A minibinder for a Carboxydothermus nucleotidyl transferase domain protein

The target is a polymerase nucleotidyl transferase domain-containing protein from Carboxydothermus.

Target sequence: MNDYIENKKIDSLLNELVMELQKVYGTKLKDVILFGSYGRGEQDKESDIDIAVIVDMDDEELKKYEEKLNDIAGEYGYRYLKVISLIDISYNKFKKYKDVVPFYRTIENEGVTLYG

Starting binder sequence: MSIKELEEEMEKLYAELQDLAIIKKKIKKATANLVIPGYPELLAKLDELEDILIEIKNYVRAEFNEVEEALKKAKQ

Co-folded model of the target and the binder:
Amino acid sequence: MNDYIENKKIDSLLNELVMELQKVYGTKLKDVILFGSYGRGEQDKESDIDIAVIVDMDDEELKKYEEKLNDIAGEYGYRYLKVISLIDISYNKFKKYKDVVPFYRTIENEGVTLYG
Amino acid sequence: MSIKELEEEMEKLYAELQDLAIIKKKIKKATANLVIPGYPELLAKLDELEDILIEIKNYVRAEFNEVEEALKKAKQ
Repeated sequence: MNDYIENKKIDSLLNELVMELQKVYGTKLKDVILFGSYGRGEQDKESDIDIAVIVDMDDEELKKYEEKLNDIAGEYGYRYLKVISLIDISYNKFKKYKDVVPFYRTIENEGVTLYG
Repeated sequence: MSIKELEEEMEKLYAELQDLAIIKKKIKKATANLVIPGYPELLAKLDELEDILIEIKNYVRAEFNEVEEALKKAKQ
């Protein structure tokens, strides 16, 4: 029962995050990908929730949203008592370098697509 | 500690966990930028920083868990 309730809580959190990210980025939001221990299915109750937010913006444009993104992570994280890492990545940069940047390869290899 | 004091301490510890997550995000973004120019020695140092952050996070998480437990007992 507790694991079932925990899984429902996480599903609700992830759905709300995807909806919130769509409000922030609109059509520029390309992918939302769960990775890390949650993406691998190796999470415990204390695991961070690692999420790649892939956006059709360059790095300068992404910086304009940095505070908002951090606020979303903190607000939803405290509501659910989870630490959430929302890592914004340029879509063009991700596509171009996903085979060479180890962090991008990790997202590709173990990621679970939540949106896109 | 009172219920109010425990709630305040829990919020403070959560904010520290959030700050560590933001630092981790910045390290991951810096790692991507350094691989593109090809700076392998700096990448190794960034990996060491992430390991240190994990150790700090685990310590802060343990304190958060103790406060959360105390709060549950106080509310019984």

All structures and outcomes here are computed predictions, judged at the binding interface, and none is measured.

1. The starting binder is the first reference, and this design swaps its A to S at position 21, K to M at 25, I to Y at 36 and K to H at 57. Binder K25, on the first helix, hydrogen-bonds to target N70 and the L86 backbone and pairs with D88. Binder I36, in a loop, rests on target K93 and Y97, while the other two sites make only glancing contact. The design is inferior by the score. Methionine keeps only the packing against target I87, and tyrosine shifts to target V100. The lost polar bonds are a plausible cause, though no swap is isolated.

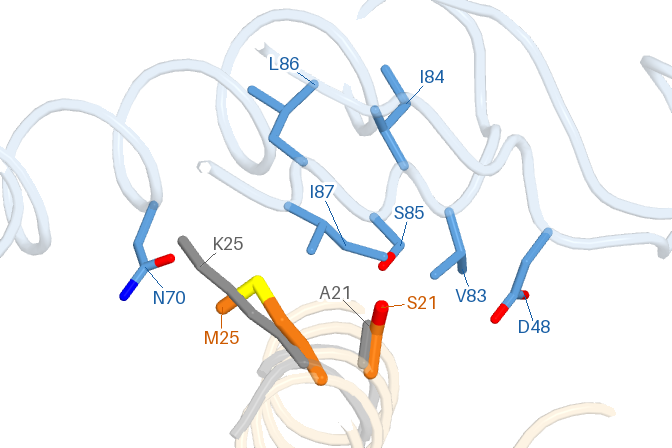
K to M at 25 and A to S at 21 near target D48, N70 and V83 to I87, with old side chains gray, new ones orange and target residues blue. Here and below, any dashes link polar atoms that lie close in one sampled model; some don't hold up in repeat predictions, and the text doesn't count them.

2. The swaps are M to R at position 10, E to R at 11, K to E at 28 and I to E at 36. The old residues respectively graze target Y78, lie against it, meet F103, and cover K93 and Y97. The score is essentially unchanged, so the reference stays. Binder R10 hydrogen-bonds to target Y78, while binder E36 only brushes target V100. Positions 11 and 28 keep their aromatic partners despite reversed charges, suggesting that their hydrocarbon stems make these contacts.

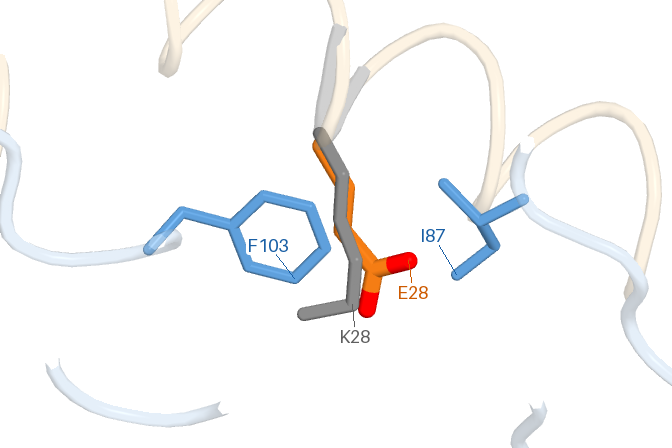
K to E at 28, with target I87 and F103.

3. This design changes Y to E at position 14 and K to R at 28. The tyrosine lies against target G77 and Y78 and hydrogen-bonds to the backbone of Y78 and K82; the lysine meets target F103. A large predicted loss follows. Binder R28 keeps its packing and adds a salt bridge to target D50, but binder E14 hardly reaches the surface. Replacing a broad ring with a small charged group is the likelier cause.

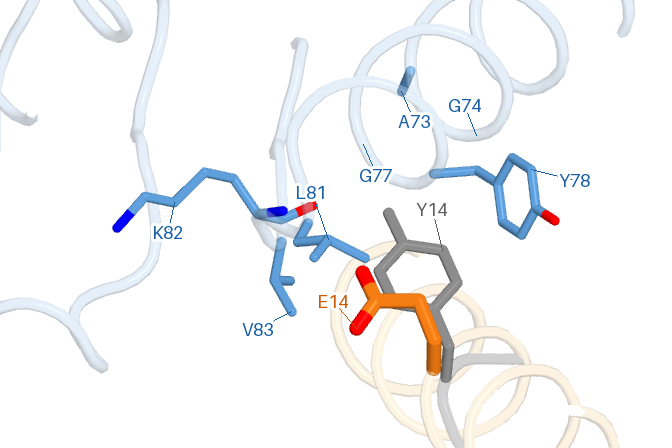
Y to E at 14, with target G77, Y78 and L81 to V83.

4. The binder takes K to Y at position 26 and K to R at 57. The first lysine pairs with target E66, and the other, on the second helix, skims target D48. The design scores level with the reference and is not kept. Tyrosine hydrogen-bonds to target E66 and N70, arginine pairs with target D48, and binder K29 takes over the bridge to E66. These exchanges may roughly balance.

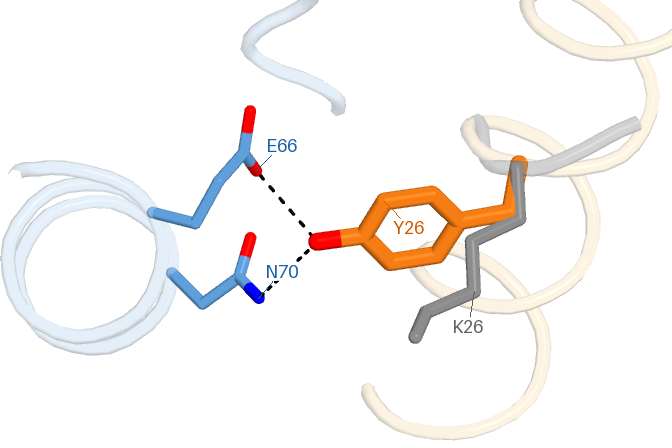
K to Y at 26, with target E66 and N70.

5. Early in the first helix, the swaps are E to S at position 7 and M to F at 10, where both old residues just brush target Y78. The design is far inferior by the score. It cannot be placed reliably on the target, and the faint original contacts do not explain why.

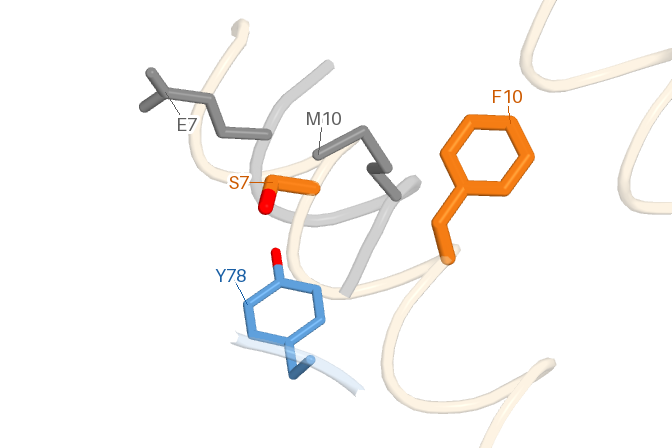
M to F at 10 and E to S at 7 near target Y78, with the variant overlaid on the reference pose.

6. This design swaps L to I at position 17 and K to E at 25. The leucine sits on target V83, and the lysine engages target N70, L86, I87 and D88. The predicted loss is large. Isoleucine scarcely meets V83. Glutamate finds a hydrogen bond to target S85 but gives up N70 and D88, and binder K24 loses its bridges to target D48 and D50. A negative charge probably suits this acidic neighborhood poorly, although looser packing may contribute.

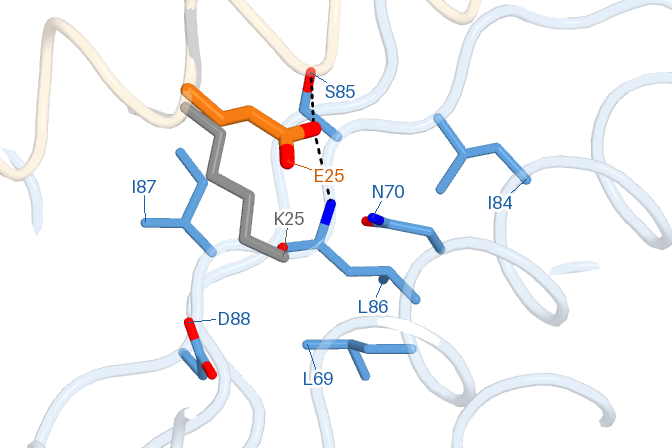
K to E at 25, with target N70 and I84 to D88.

7. The swaps are I to T at position 36 and F to H at 64. The isoleucine contacts target K93 and Y97, and the phenylalanine, on the second helix, grazes target L81. By the score, the result is far inferior. Neither new residue holds a stable contact, suggesting that these more polar side chains forfeit useful nonpolar packing.

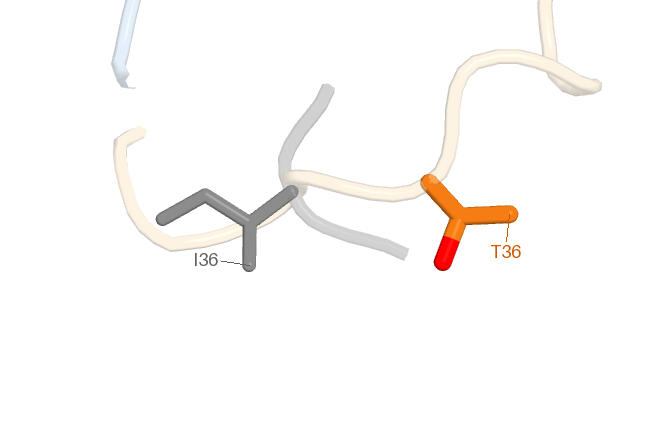
I to T at 36, with the old binder overlaid on the new pose and no target residue near enough to draw.

8. Here the binder receives L to W at position 17 and K to H at 24. The leucine contacts target V83, while the lysine bridges target D48 and D50. The outcome is a predicted loss. Tryptophan still covers V83, but histidine, shorter than lysine and mostly uncharged, engages neither aspartate. Either the missing bridges or the added bulk could be responsible.

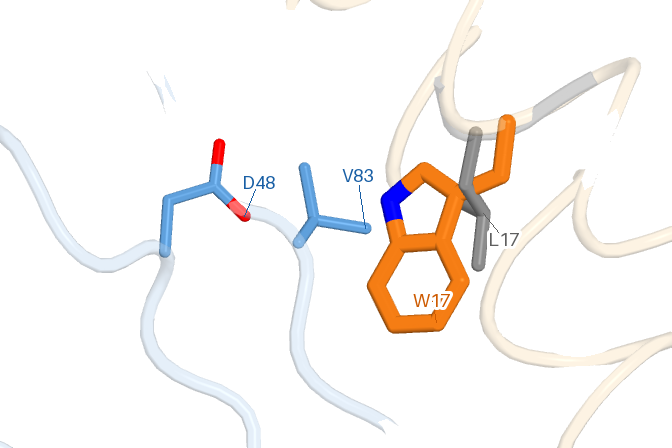
L to W at 17, with target D48 and V83.

9. This design combines E to Y at position 7, at the edge of target Y78, with K to L at 24, the partner of target D48 and D50. It is far inferior by the score. No dependable bound arrangement emerges, so the cause is uncertain, although leucine cannot form salt bridges.

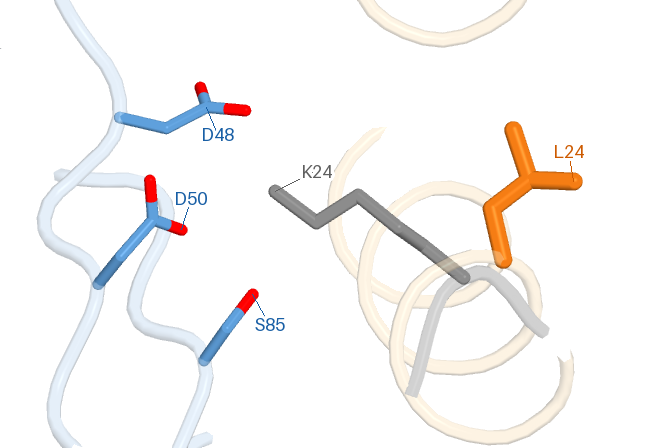
K to L at 24, with target D48, D50 and S85.

10. The swaps are Q to V at position 18 and V to T at 35. The glutamine lies over target G74, and the original valine against target V101 and P102. A predicted loss results. Binder V18 makes no lasting contact, and binder T35 retains only target P102. Shorter reach at one site and greater polarity at the other may both thin the packing.

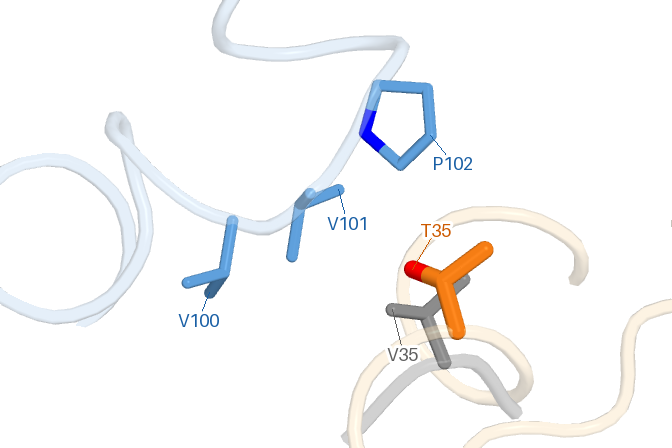
V to T at 35, with target V100, V101 and P102.

11. This design swaps M to R at position 10, K to R at 57, R to M at 61 and E to N at 68. Binder R61 rests on target E46, while the other three lightly touch target Y78, D48 and L81, respectively. The design is superior by the score and becomes the reference, with all four swaps carried forward. Binder R57 pairs with target D48 and hydrogen-bonds to the E46 backbone, and methionine preserves the E46 packing. Binder R10 and F64 both settle against target L81, which binder N68 only grazes. Each new arginine has already appeared in a neutral design, so the benefit may depend on the combination.

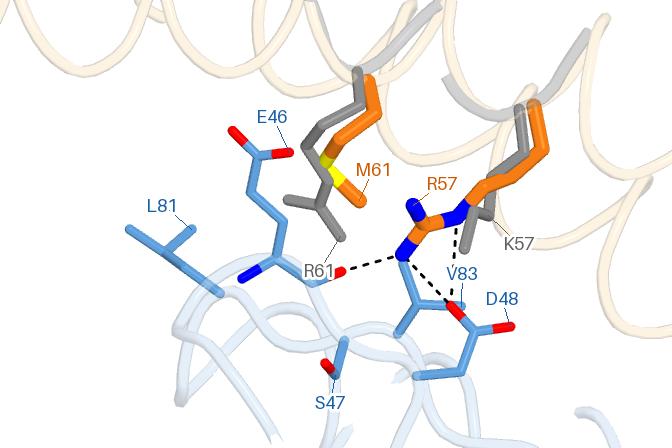
R to M at 61 and K to R at 57, with target E46, S47, D48, L81 and V83.

12. The new reference takes Y to F at position 14 and F to D at 64. The tyrosine contacts target G77, Y78, K82 and V83, with hydrogen bonds to the backbone, and binder F64 covers target L81. The design is inferior by the score. Binder F14 packs broadly but lacks the hydrogen bonds, and aspartate leaves L81 behind. A carboxylate is a poor partner for leucine, though the missing hydroxyl could also matter.

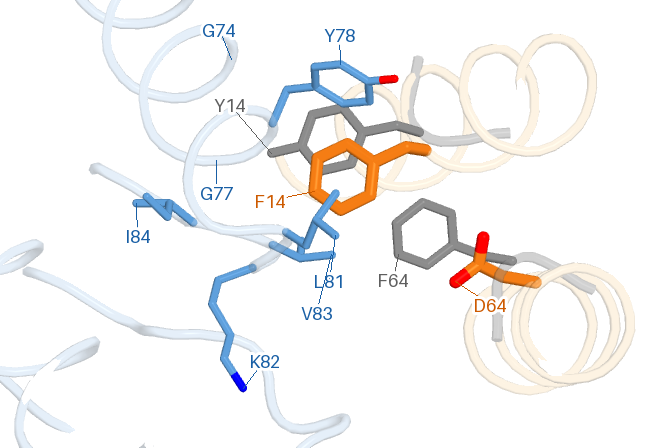
Y to F at 14 and F to D at 64, with target G77, Y78 and L81 to I84.

13. The swaps are V to L at position 35, which now rests on target V100, and N to L at 68, which skims target L81. There is no clear predicted change, and neither is kept. Binder L35 meets target V101 and P102, while position 68 stays peripheral. One nonpolar contact appears to replace another.

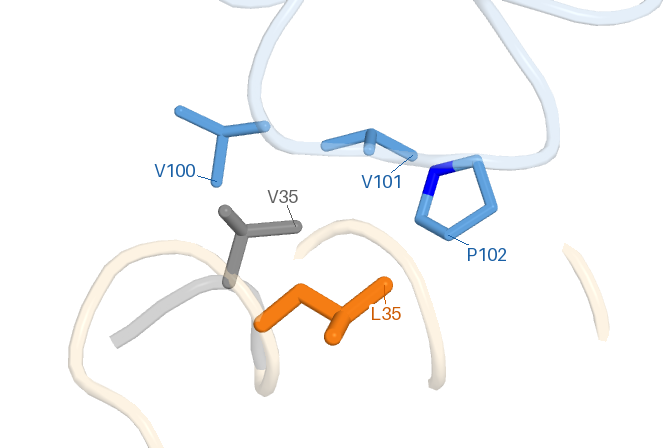
V to L at 35, with target V100, V101 and P102.

14. This design swaps Q to H at position 18 and N to D at 33. The glutamine covers target G74 and hydrogen-bonds to the N70 backbone; the asparagine hydrogen-bonds to target K93. A predicted gain makes this the reference. Histidine keeps the backbone bond and spreads across target N70, A73 and G74. Aspartate forms a salt bridge with K93, although it also approaches the like charge of target D59. Wider packing and the new charge pair are both plausible contributors.

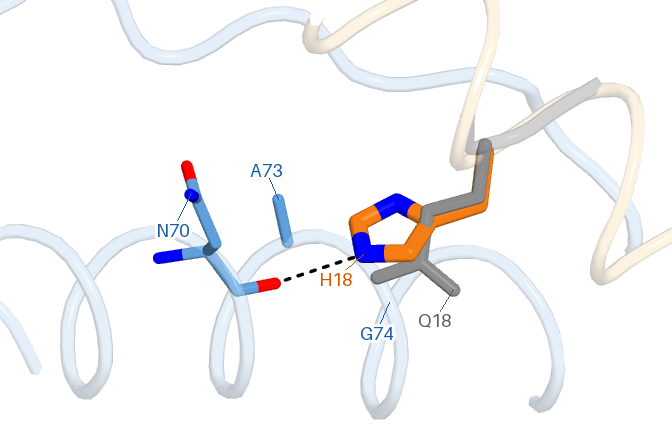
Q to H at 18, with target N70, A73 and G74.

15. Along the first helix, the swaps are E to M at position 11, L to N at 17, I to L at 22 and V to L at 35. The old residues contact target Y78, V83, N70, and V101 with P102, respectively. The predicted loss is large. The first three sites keep their partners, but binder L35 only brushes target V101. Binder K24 also loses target D50, and binder R57 its bond to target E46. These lapses, or a polar amide against nonpolar V83, may account for the drop.

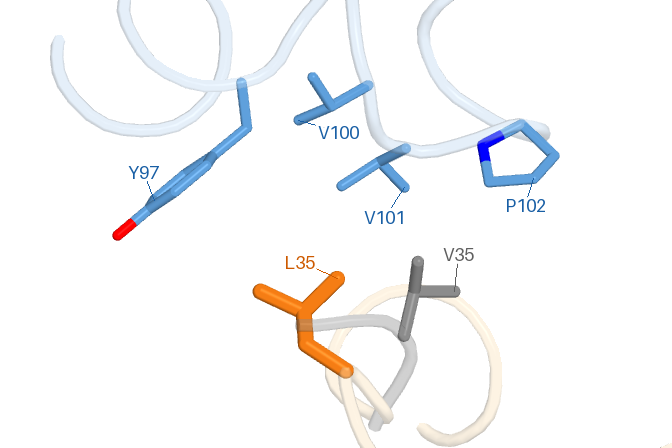
V to L at 35, with target Y97 and V100 to P102.

16. The binder takes Y to F at position 14 and A to P at 62. The tyrosine contacts target G77, Y78 and K82 and bonds to the K82 backbone; the alanine, on the second helix, has no stable partner. The score is comparable, and the reference stands. Phenylalanine extends its packing to target G74 and V83, while proline remains uninvolved. The hydroxyl seems dispensable here, which points toward binder D64 as the liability in design 12.

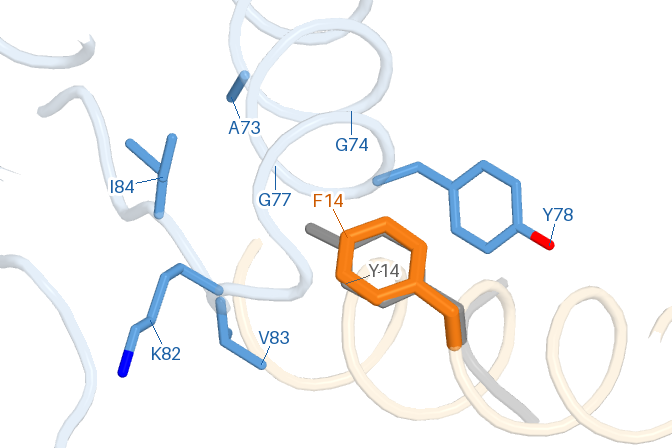
Y to F at 14, with target G74, G77, Y78, K82 and V83.

17. This design swaps Y to R at position 14 and K to R at 29. The tyrosine lies on target G77, Y78 and K82, and the lysine rests on target I87 and bonds with D88. It is far inferior by the score. Binder R14 loses target K82, while binder R29 holds target D88 but loses I87. As in design 3, charge at position 14 may be unfavorable, though neither design tests it alone.

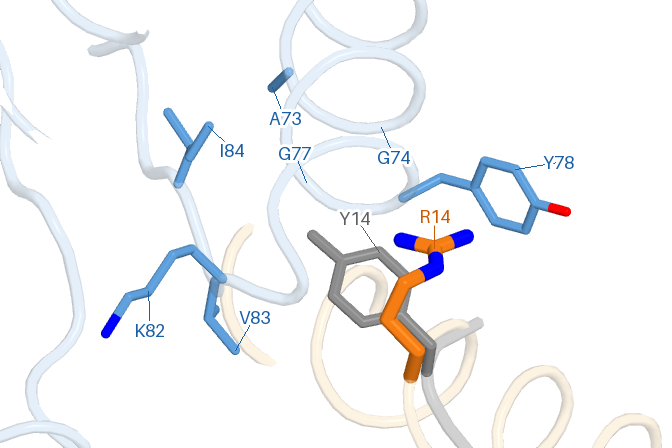
Y to R at 14, with target G77, Y78, K82 and V83.

18. The swaps are Y to L at position 14, over target G77, Y78 and K82, and K to D at 24, which bridges target D48 and D50. The design scores about even and is not adopted. Leucine moves to target L81, which gains binder R10 and loses binder F64 as neighbors, and aspartate finds no stable partner. The contacts do not explain this tolerance, but neither the ring nor those bridges appears indispensable in this reference.

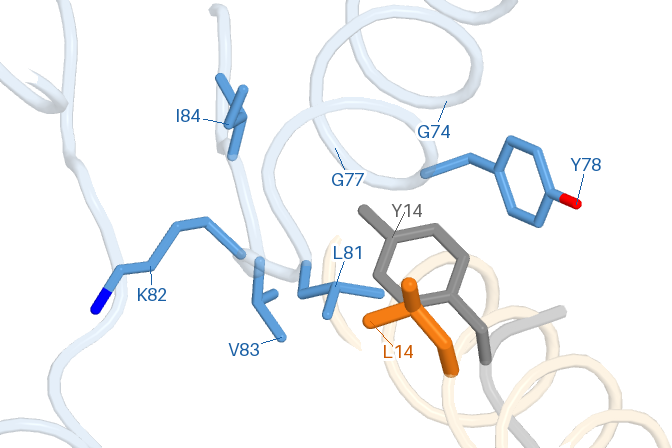
Y to L at 14, with target G77, Y78, L81 and K82.

19. This design changes E to Q at position 11, against target Y78, and N to Q at 68, at the fringe of target L81. The prediction is neutral, leaving the reference in place. Both contacts persist, again suggesting that packing at position 11 needs no particular charge.

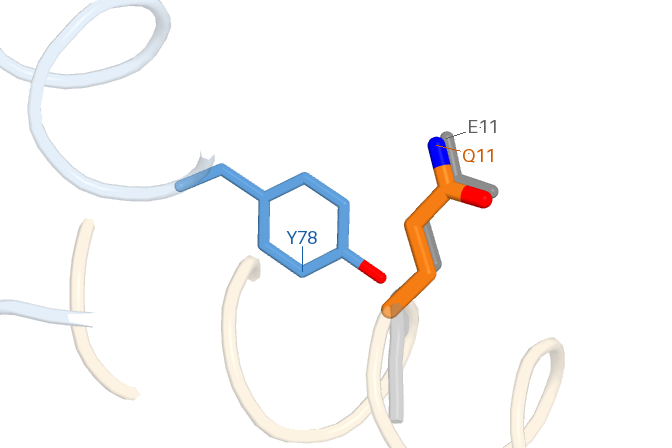
E to Q at 11, with target Y78.

The best overall is design 14, which carries binder R10, H18, D33, R57, M61 and N68. It is far superior to the start by the score, and its interface is predicted with confidence.

Final binder sequence: MSIKELEEEREKLYAELHDLAIIKKKIKKATADLVIPGYPELLAKLDELEDILIEIRNYVMAEFNEVNEALKKAKQ

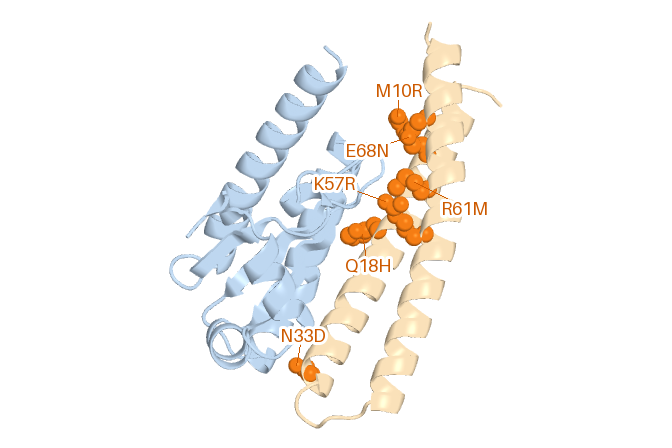
The final complex, with the target pale blue, the binder pale orange and side chains that differ from the start as orange spheres.

The predictions favor a binder that meets the target's acidic residues with positive side chains: K25 and K29 at target D88, K26 at target E66, and R57 at target D48. Binder K24 bridges target D48 and D50, although its replacement gives mixed results, and tyrosine is tolerated at 26. The favored combination also places histidine at 18 across target N70, A73 and G74, aspartate at 33 opposite target K93, and methionine at 61 against target E46.

Around these sites, the predictions favor nonpolar packing: an uncharged aromatic residue or leucine at 14, leucine at 17 on target V83, valine at 35 and isoleucine at 36 along target Y97 to P102, and phenylalanine at 64 on target L81. Positions 11 and 68 appear permissive. The changes to avoid are charge at 14, loss of the lysine at 25, valine at 18, threonine at 35 or 36, and polar residues at 64. Replacing binder E7 also warrants caution. Each of these preferences is inferred from swaps made in combination.